User: Which surface of the target does this binder cover? The target is 2-amino-4-hydroxy-6-hydroxymethyldihydropteridine pyrophosphokinase from Phycisphaerae, and the design is a 63-residue minibinder.

Target: MVTHEPQQARDSQPAIHSAPGHVFVALGSNLGDREAHIYYALAELDRTPGVRVLRCSALHETEPVGGPPGQERYLNAVAELDTQAPPRELLALLLEIERRHGRTRGEPDAPRTLDLDLLLYREEAIARPELTIPHPRMWQRDFVLRPLAELCGEAGLRALRERWAGERGPACTST

Starting binder: RISFFLFDEFSGQGLKAFQFIVKKFREAKKDPDAIKDPAPLRFIEENIDDLEEMKKLLDELLQ

Predicted structure:
Amino acid sequence: MVTHEPQQARDSQPAIHSAPGHVFVALGSNLGDREAHIYYALAELDRTPGVRVLRCSALHETEPVGGPPGQERYLNAVAELDTQAPPRELLALLLEIERRHGRTRGEPDAPRTLDLDLLLYREEAIARPELTIPHPRMWQRDFVLRPLAELCGEAGLRALRERWAGERGPACTST
Amino acid sequence: RISFFLFDEFSGQGLKAFQFIVKKFREAKKDPDAIKDPAPLRFIEENIDDLEEMKKLLDELLQ
């Protein structure tokens, strides 16, 4: 007997299900020693009390299309975390790591040594000005979806898409 | 403490990251000017004892 209740509500009902894992972060770097930025960011996450890195995808290299010659390519990866840190504390940690990696403020188009994005936090949906989960653009980004599929498989990725887009009522996805 | 993700079983990516981190640590010990980016250098300076332990574990694992 299968009883699934795709009931929706903006209420997050099972807020206390703290299964390990299912927290995903995207990492990217296109300046400096890109490999070092990514691997050391993973080490910084893993050494933080209450945070563990469970798995990480391979590093994926993407060439800028139509950009100037000699432009550095991106390295991108996705990691799965085991953490009990609330999403806001996790975001603060990600921002602190970015700052330590030389993220400077001032120039709007300043080069980025490291970008860290919180993609998914278990089954939670969050819509705040500074934090939106699932990440609103992740579903259109191959540099996120390819490494994510390495961690969860093609079937797992399809299930994630359906879980976050597949509620009958909301017709807000069209990409 | 840093080592737990690095023995994750299925992908091999944890071991690759671990080896990379130790490689950079060895480079910094040989030549302090080898590491140009501030964050990896700062990580090394702040975590020398952990990195020595990681190096020791890697040597034992790969012998």

Model: Its two helices cover a mostly helical patch around target Y39 and Y40, bordered by acidic D33 and E35 and basic R47 and R100. All structures and binding effects here are computed, and none is measured. Each trial mutates the parent sequence, meaning the best binder so far.

User: What do E9->I, D37->M and E60->K do?

Model: Only D37 has steady contacts, touching target H37 and hydrogen bonding to the backbone of target D33. Predicted affinity falls sharply, and the binder cannot be placed reliably. Methionine's side chain cannot make that bond, a possible cause, though no mutation is isolated.

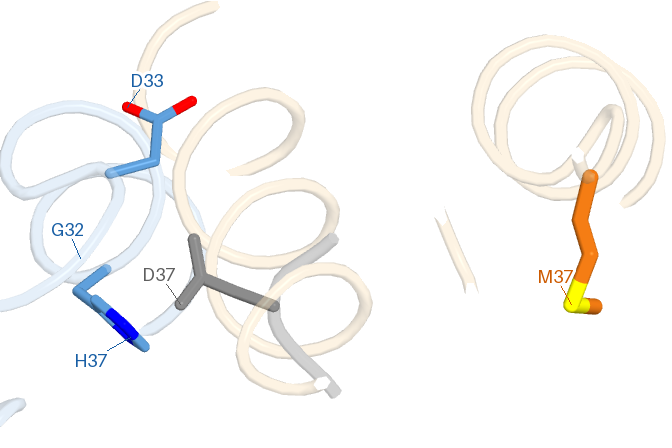
D37->M overlaid on the parent pose near target G32, D33 and H37, with the old side chain gray, the new orange and target residues blue. Throughout, dashed lines are the polar contacts of just the one model drawn; a bond that most other predictions lack is treated as absent in the text.

User: And I2->N, P40->M and F43->E?

Model: I2 has no steady partner, P40 touches target Y40, and F43 lies against target Y40, A43, E44 and R47. The predicted loss is large, and no dependable pose emerges. Replacing a well-packed ring with a charge is plausibly costly, but the other mutations may contribute.

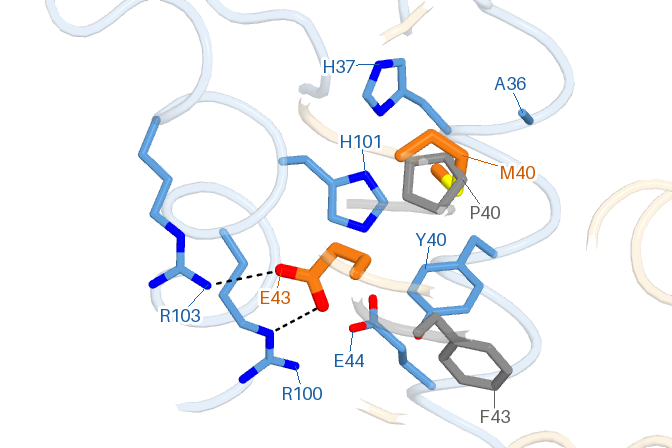
F43->E and P40->M near target Y40, E44 and H101.

User: What about D8->N?

Model: D8 grazes target L54 and R55. Predicted affinity is essentially unchanged. Asparagine still brushes L54, so the charge seems dispensable.

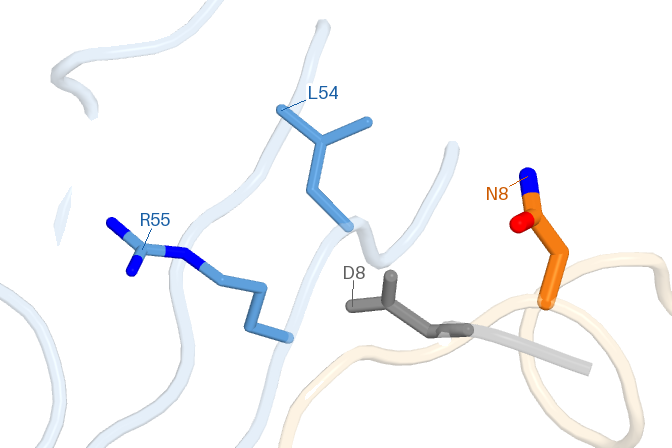
D8->N beside target L54 and R55.

User: How do S11->Y and F20->N fare?

Model: S11 has no lasting contact, while F20 rests against target E35, A36 and Y39. The predicted effect is strongly negative, leaving the pose uncertain. Asparagine may be too polar for this patch, or tyrosine too bulky for the binder's loop.

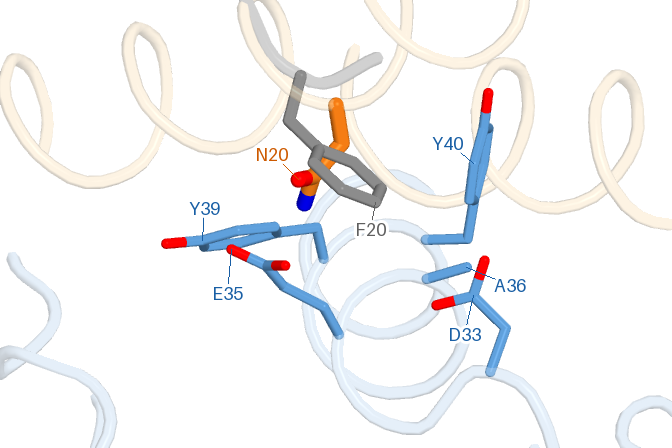
F20->N overlaid on the parent pose near target E35, A36 and Y39.

User: What about D37->E, K55->E and L62->E?

Model: D37 meets target D33 and H37; the others lack steady contacts. Predicted affinity rises, making this the parent sequence. E37 keeps the backbone hydrogen bond and loses the H37 contact, and its charge no longer crowds target D33 in this model. Less repulsion may help, though the other mutations could share the credit.

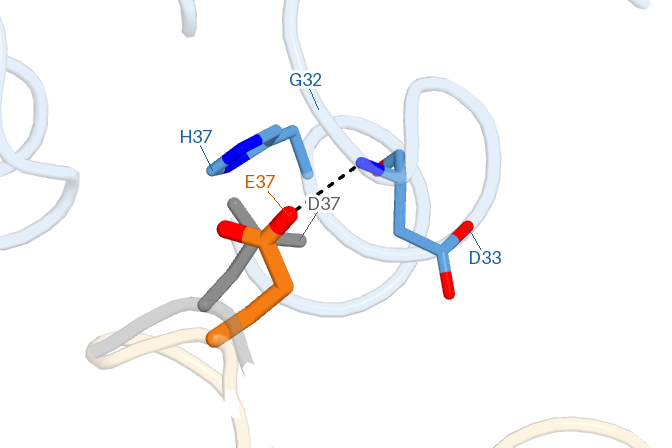
D37->E near target G32, D33 and H37.

User: And F4->Y, F10->I and K24->R?

Model: F4 has no steady partner, F10 touches target R55, and K24 forms a salt bridge with target D33 while lying against Y40. The predicted effect is neutral. R24 keeps both contacts, suggesting either long, positive side chain serves. I10 loses R55, while binder S11 gains a hydrogen bond to the backbone of target C56.

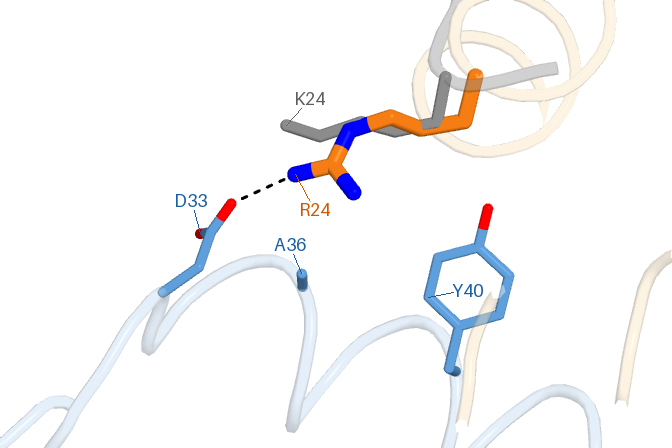
K24->R beside target D33, A36 and Y40.

User: What does F20->T do?

Model: F20 spans target E35, A36 and Y39. Predicted affinity increases, and the mutation is kept. T20 touches only Y39, but binder K16 now reaches Y39 too, binder F10 meets target E150, and binder S11 bonds to target C56's backbone. A smaller residue may let its neighbors settle closer, and threonine, unlike asparagine, offers the ring a methyl group.

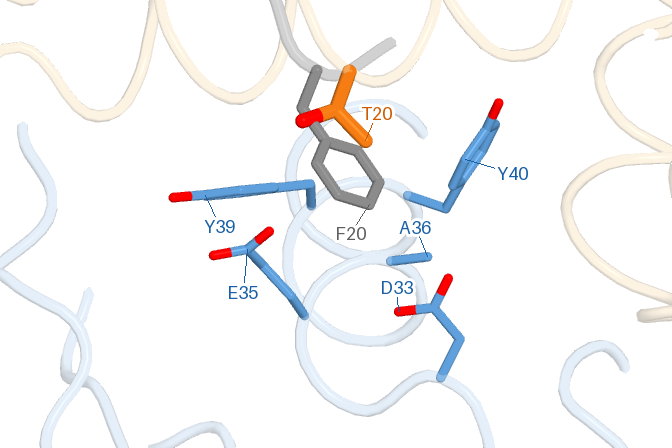
F20->T near target E35, A36 and Y39.

User: How about T20->V, F25->Y and P40->I?

Model: T20 touches target Y39, P40 touches target Y40, and F25 has no stable contact. There is a predicted gain, and all three carry forward. V20 adds target E35, I40 adds target A36, and Y25 skims Y40. Binder K16 also forms a salt bridge with E35. Branched nonpolar side chains probably fit well around the tyrosines, though their contributions cannot be separated.

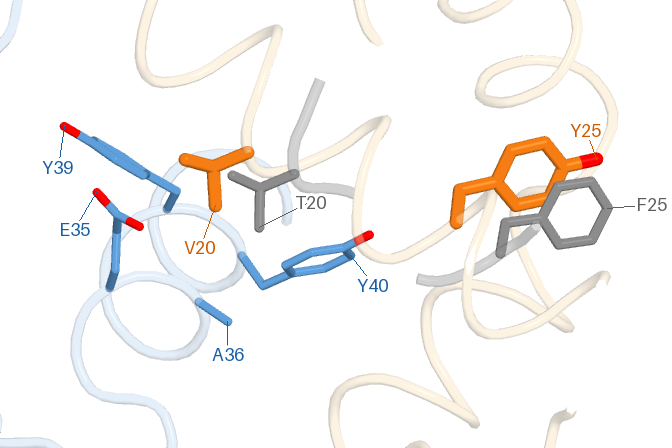
T20->V and F25->Y near target E35, Y39 and Y40.

User: What follows from G12->P and R42->E?

Model: G12 lacks a steady contact, and R42 sits near the similarly positive target R100. The predicted effect is positive, so both join the parent sequence. E42 lightly touches R100, and P12 gains no partner. Removing repulsion may help, as may proline stiffening the start of the binder's first helix.

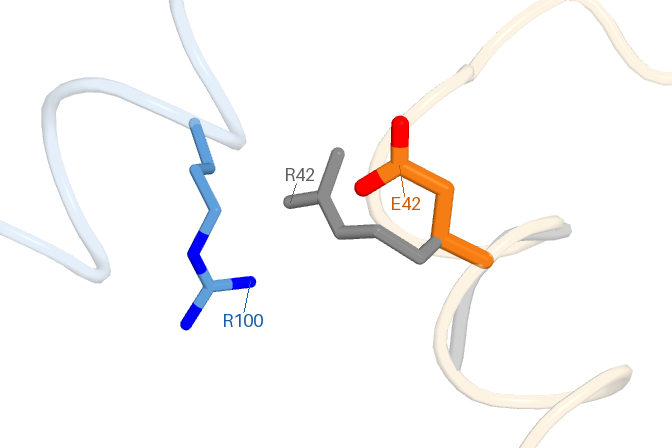
R42->E beside target R100.

User: And A28->F?

Model: A28 makes no lasting target contact. Predicted affinity holds level. F28 makes none either, so its bulk apparently goes unused.

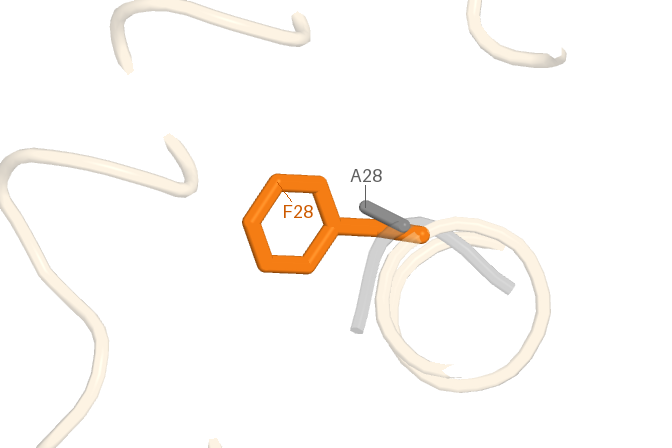
A28->F, with no target residue close enough to draw.

User: What about I2->L, D33->E and M54->L?

Model: I2 grazes target D46, while the binder's own D33 and M54 lack steady partners. There is no clear predicted gain or loss. L2 brushes target A43, D46 and R47, and E33 forms a salt bridge with target R105. That pairing may be too exposed to water to add much.

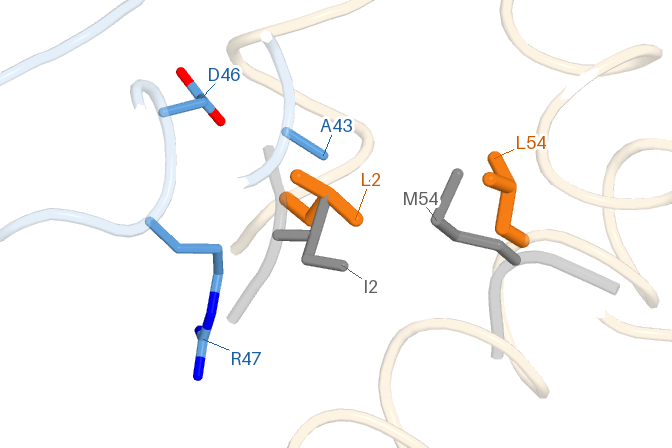
I2->L and M54->L, with target A43, D46 and R47.

User: How do K16->E, I40->T and F43->L fare?

Model: K16 pairs with target E35 and touches Y39. I40 covers target A36 and Y40, and F43 meets target Y40, A43, E44 and R47. Predicted affinity decreases greatly, and the binder shifts. E16 faces E35 with a like charge, T40 only skims target D33 and H37, and L43 touches target Y40 and H101. Repulsion and lost nonpolar packing probably combine.

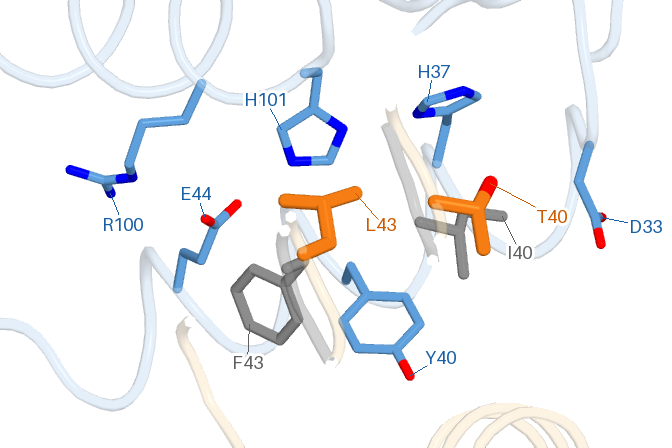
F43->L and I40->T near target H37, Y40 and H101, with the old binder overlaid on the new pose.

User: What do D8->N and E45->K do?

Model: Neither residue steadily contacts the target in the parent sequence. The predicted effect is negligible. Neither replacement finds a partner, which may explain why even a charge reversal is tolerated.

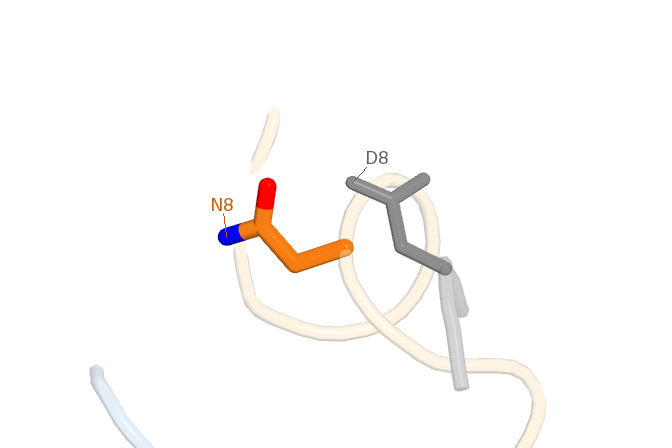
D8->N, with no target residue within drawing range.

User: And just I2->L with D33->E?

Model: I2 skims target D46, and binder D33 is unpaired. Predicted affinity stays about the same. L2 grazes target A43, D46 and R47, while E33 makes a salt bridge and a backbone hydrogen bond with target R105. These loop contacts seem to contribute little.

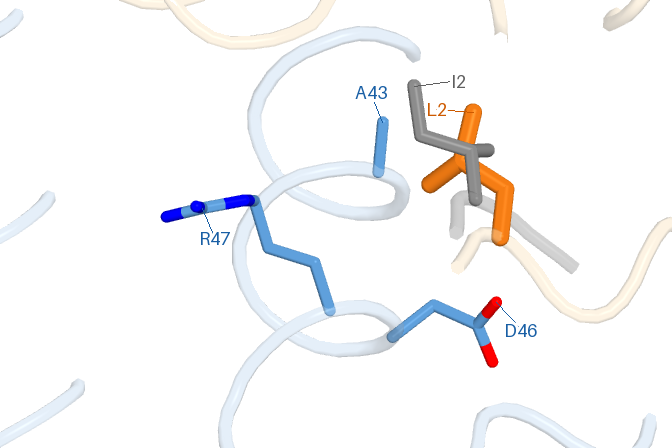
I2->L near target A43, D46 and R47.

User: What if L15->Y joins I2->L and D33->E?

Model: Only I2 reaches the target, lightly, at D46. The predicted effect is again neutral. None of the new residues holds a contact, suggesting the R105 pairing is easily lost.

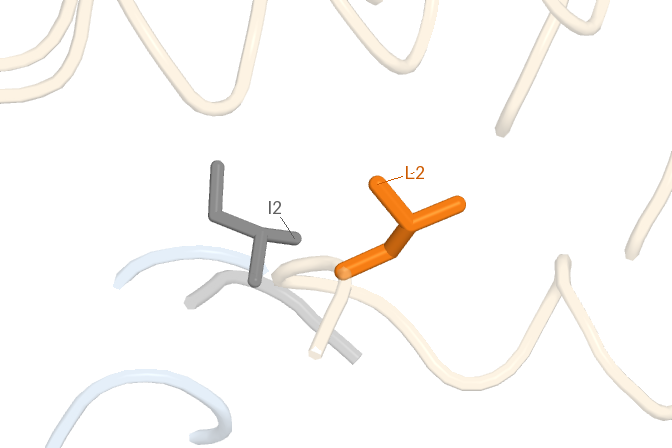
I2->L, with the old binder overlaid on the new pose and no target residue near enough to draw.

User: How about D8->N with D33->E?

Model: Both binder aspartates lack steady partners. Predicted affinity hardly moves. N8 stays free and E33 merely brushes target R105, consistent with peripheral positions.

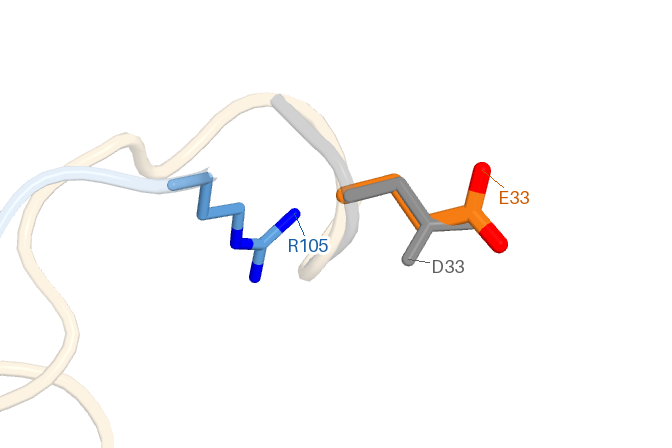
Binder D33->E near target R105.

User: And D33->E alone?

Model: Binder D33 has no stable contact. No appreciable change is predicted. E33 has none either, so the extra length appears to offer nothing.

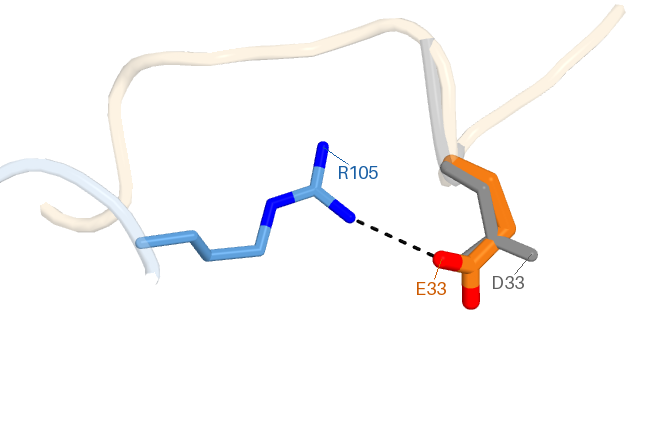
Binder D33->E shown with target R105.

User: Which design is best overall, and what does this target want?

Model: The best design is: RISFFLFDEFSPQGLKAFQVIVKKYREAKKDPDAIKEPAILEFIEENIDDLEEMEKLLDELEQ

It carries G12->P, F20->V, F25->Y, D37->E, P40->I, R42->E, K55->E and L62->E, with a confidently modelled interface and a large predicted gain over the start.

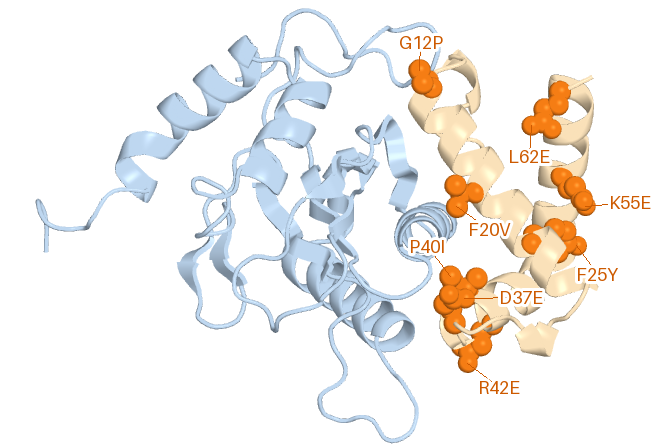
The final complex, with the target pale blue, the binder pale orange and changed side chains as orange spheres.

The predictions favor nonpolar cover for the two target tyrosines: binder A17, V20 and I21 against Y39, and I21, I40, F43 and I44 against Y40. Position 20 does best with a small branched side chain. Isoleucine at 40 and phenylalanine at 43 also look favorable, though that evidence comes from combined mutations.

Around this core, they favor positive side chains at binder 16 and 24, facing target E35 and D33, and glutamate at 42 near target R100. Glutamate at 37 is retained, although it ends up near target D33's charge again, so its role is uncertain. Mutations away from the core mostly change little. Avoid methionine at 37, asparagine at 20, an acid at 16, methionine or threonine at 40, and losing the ring at 43, since each appears alongside other mutations in a large predicted loss.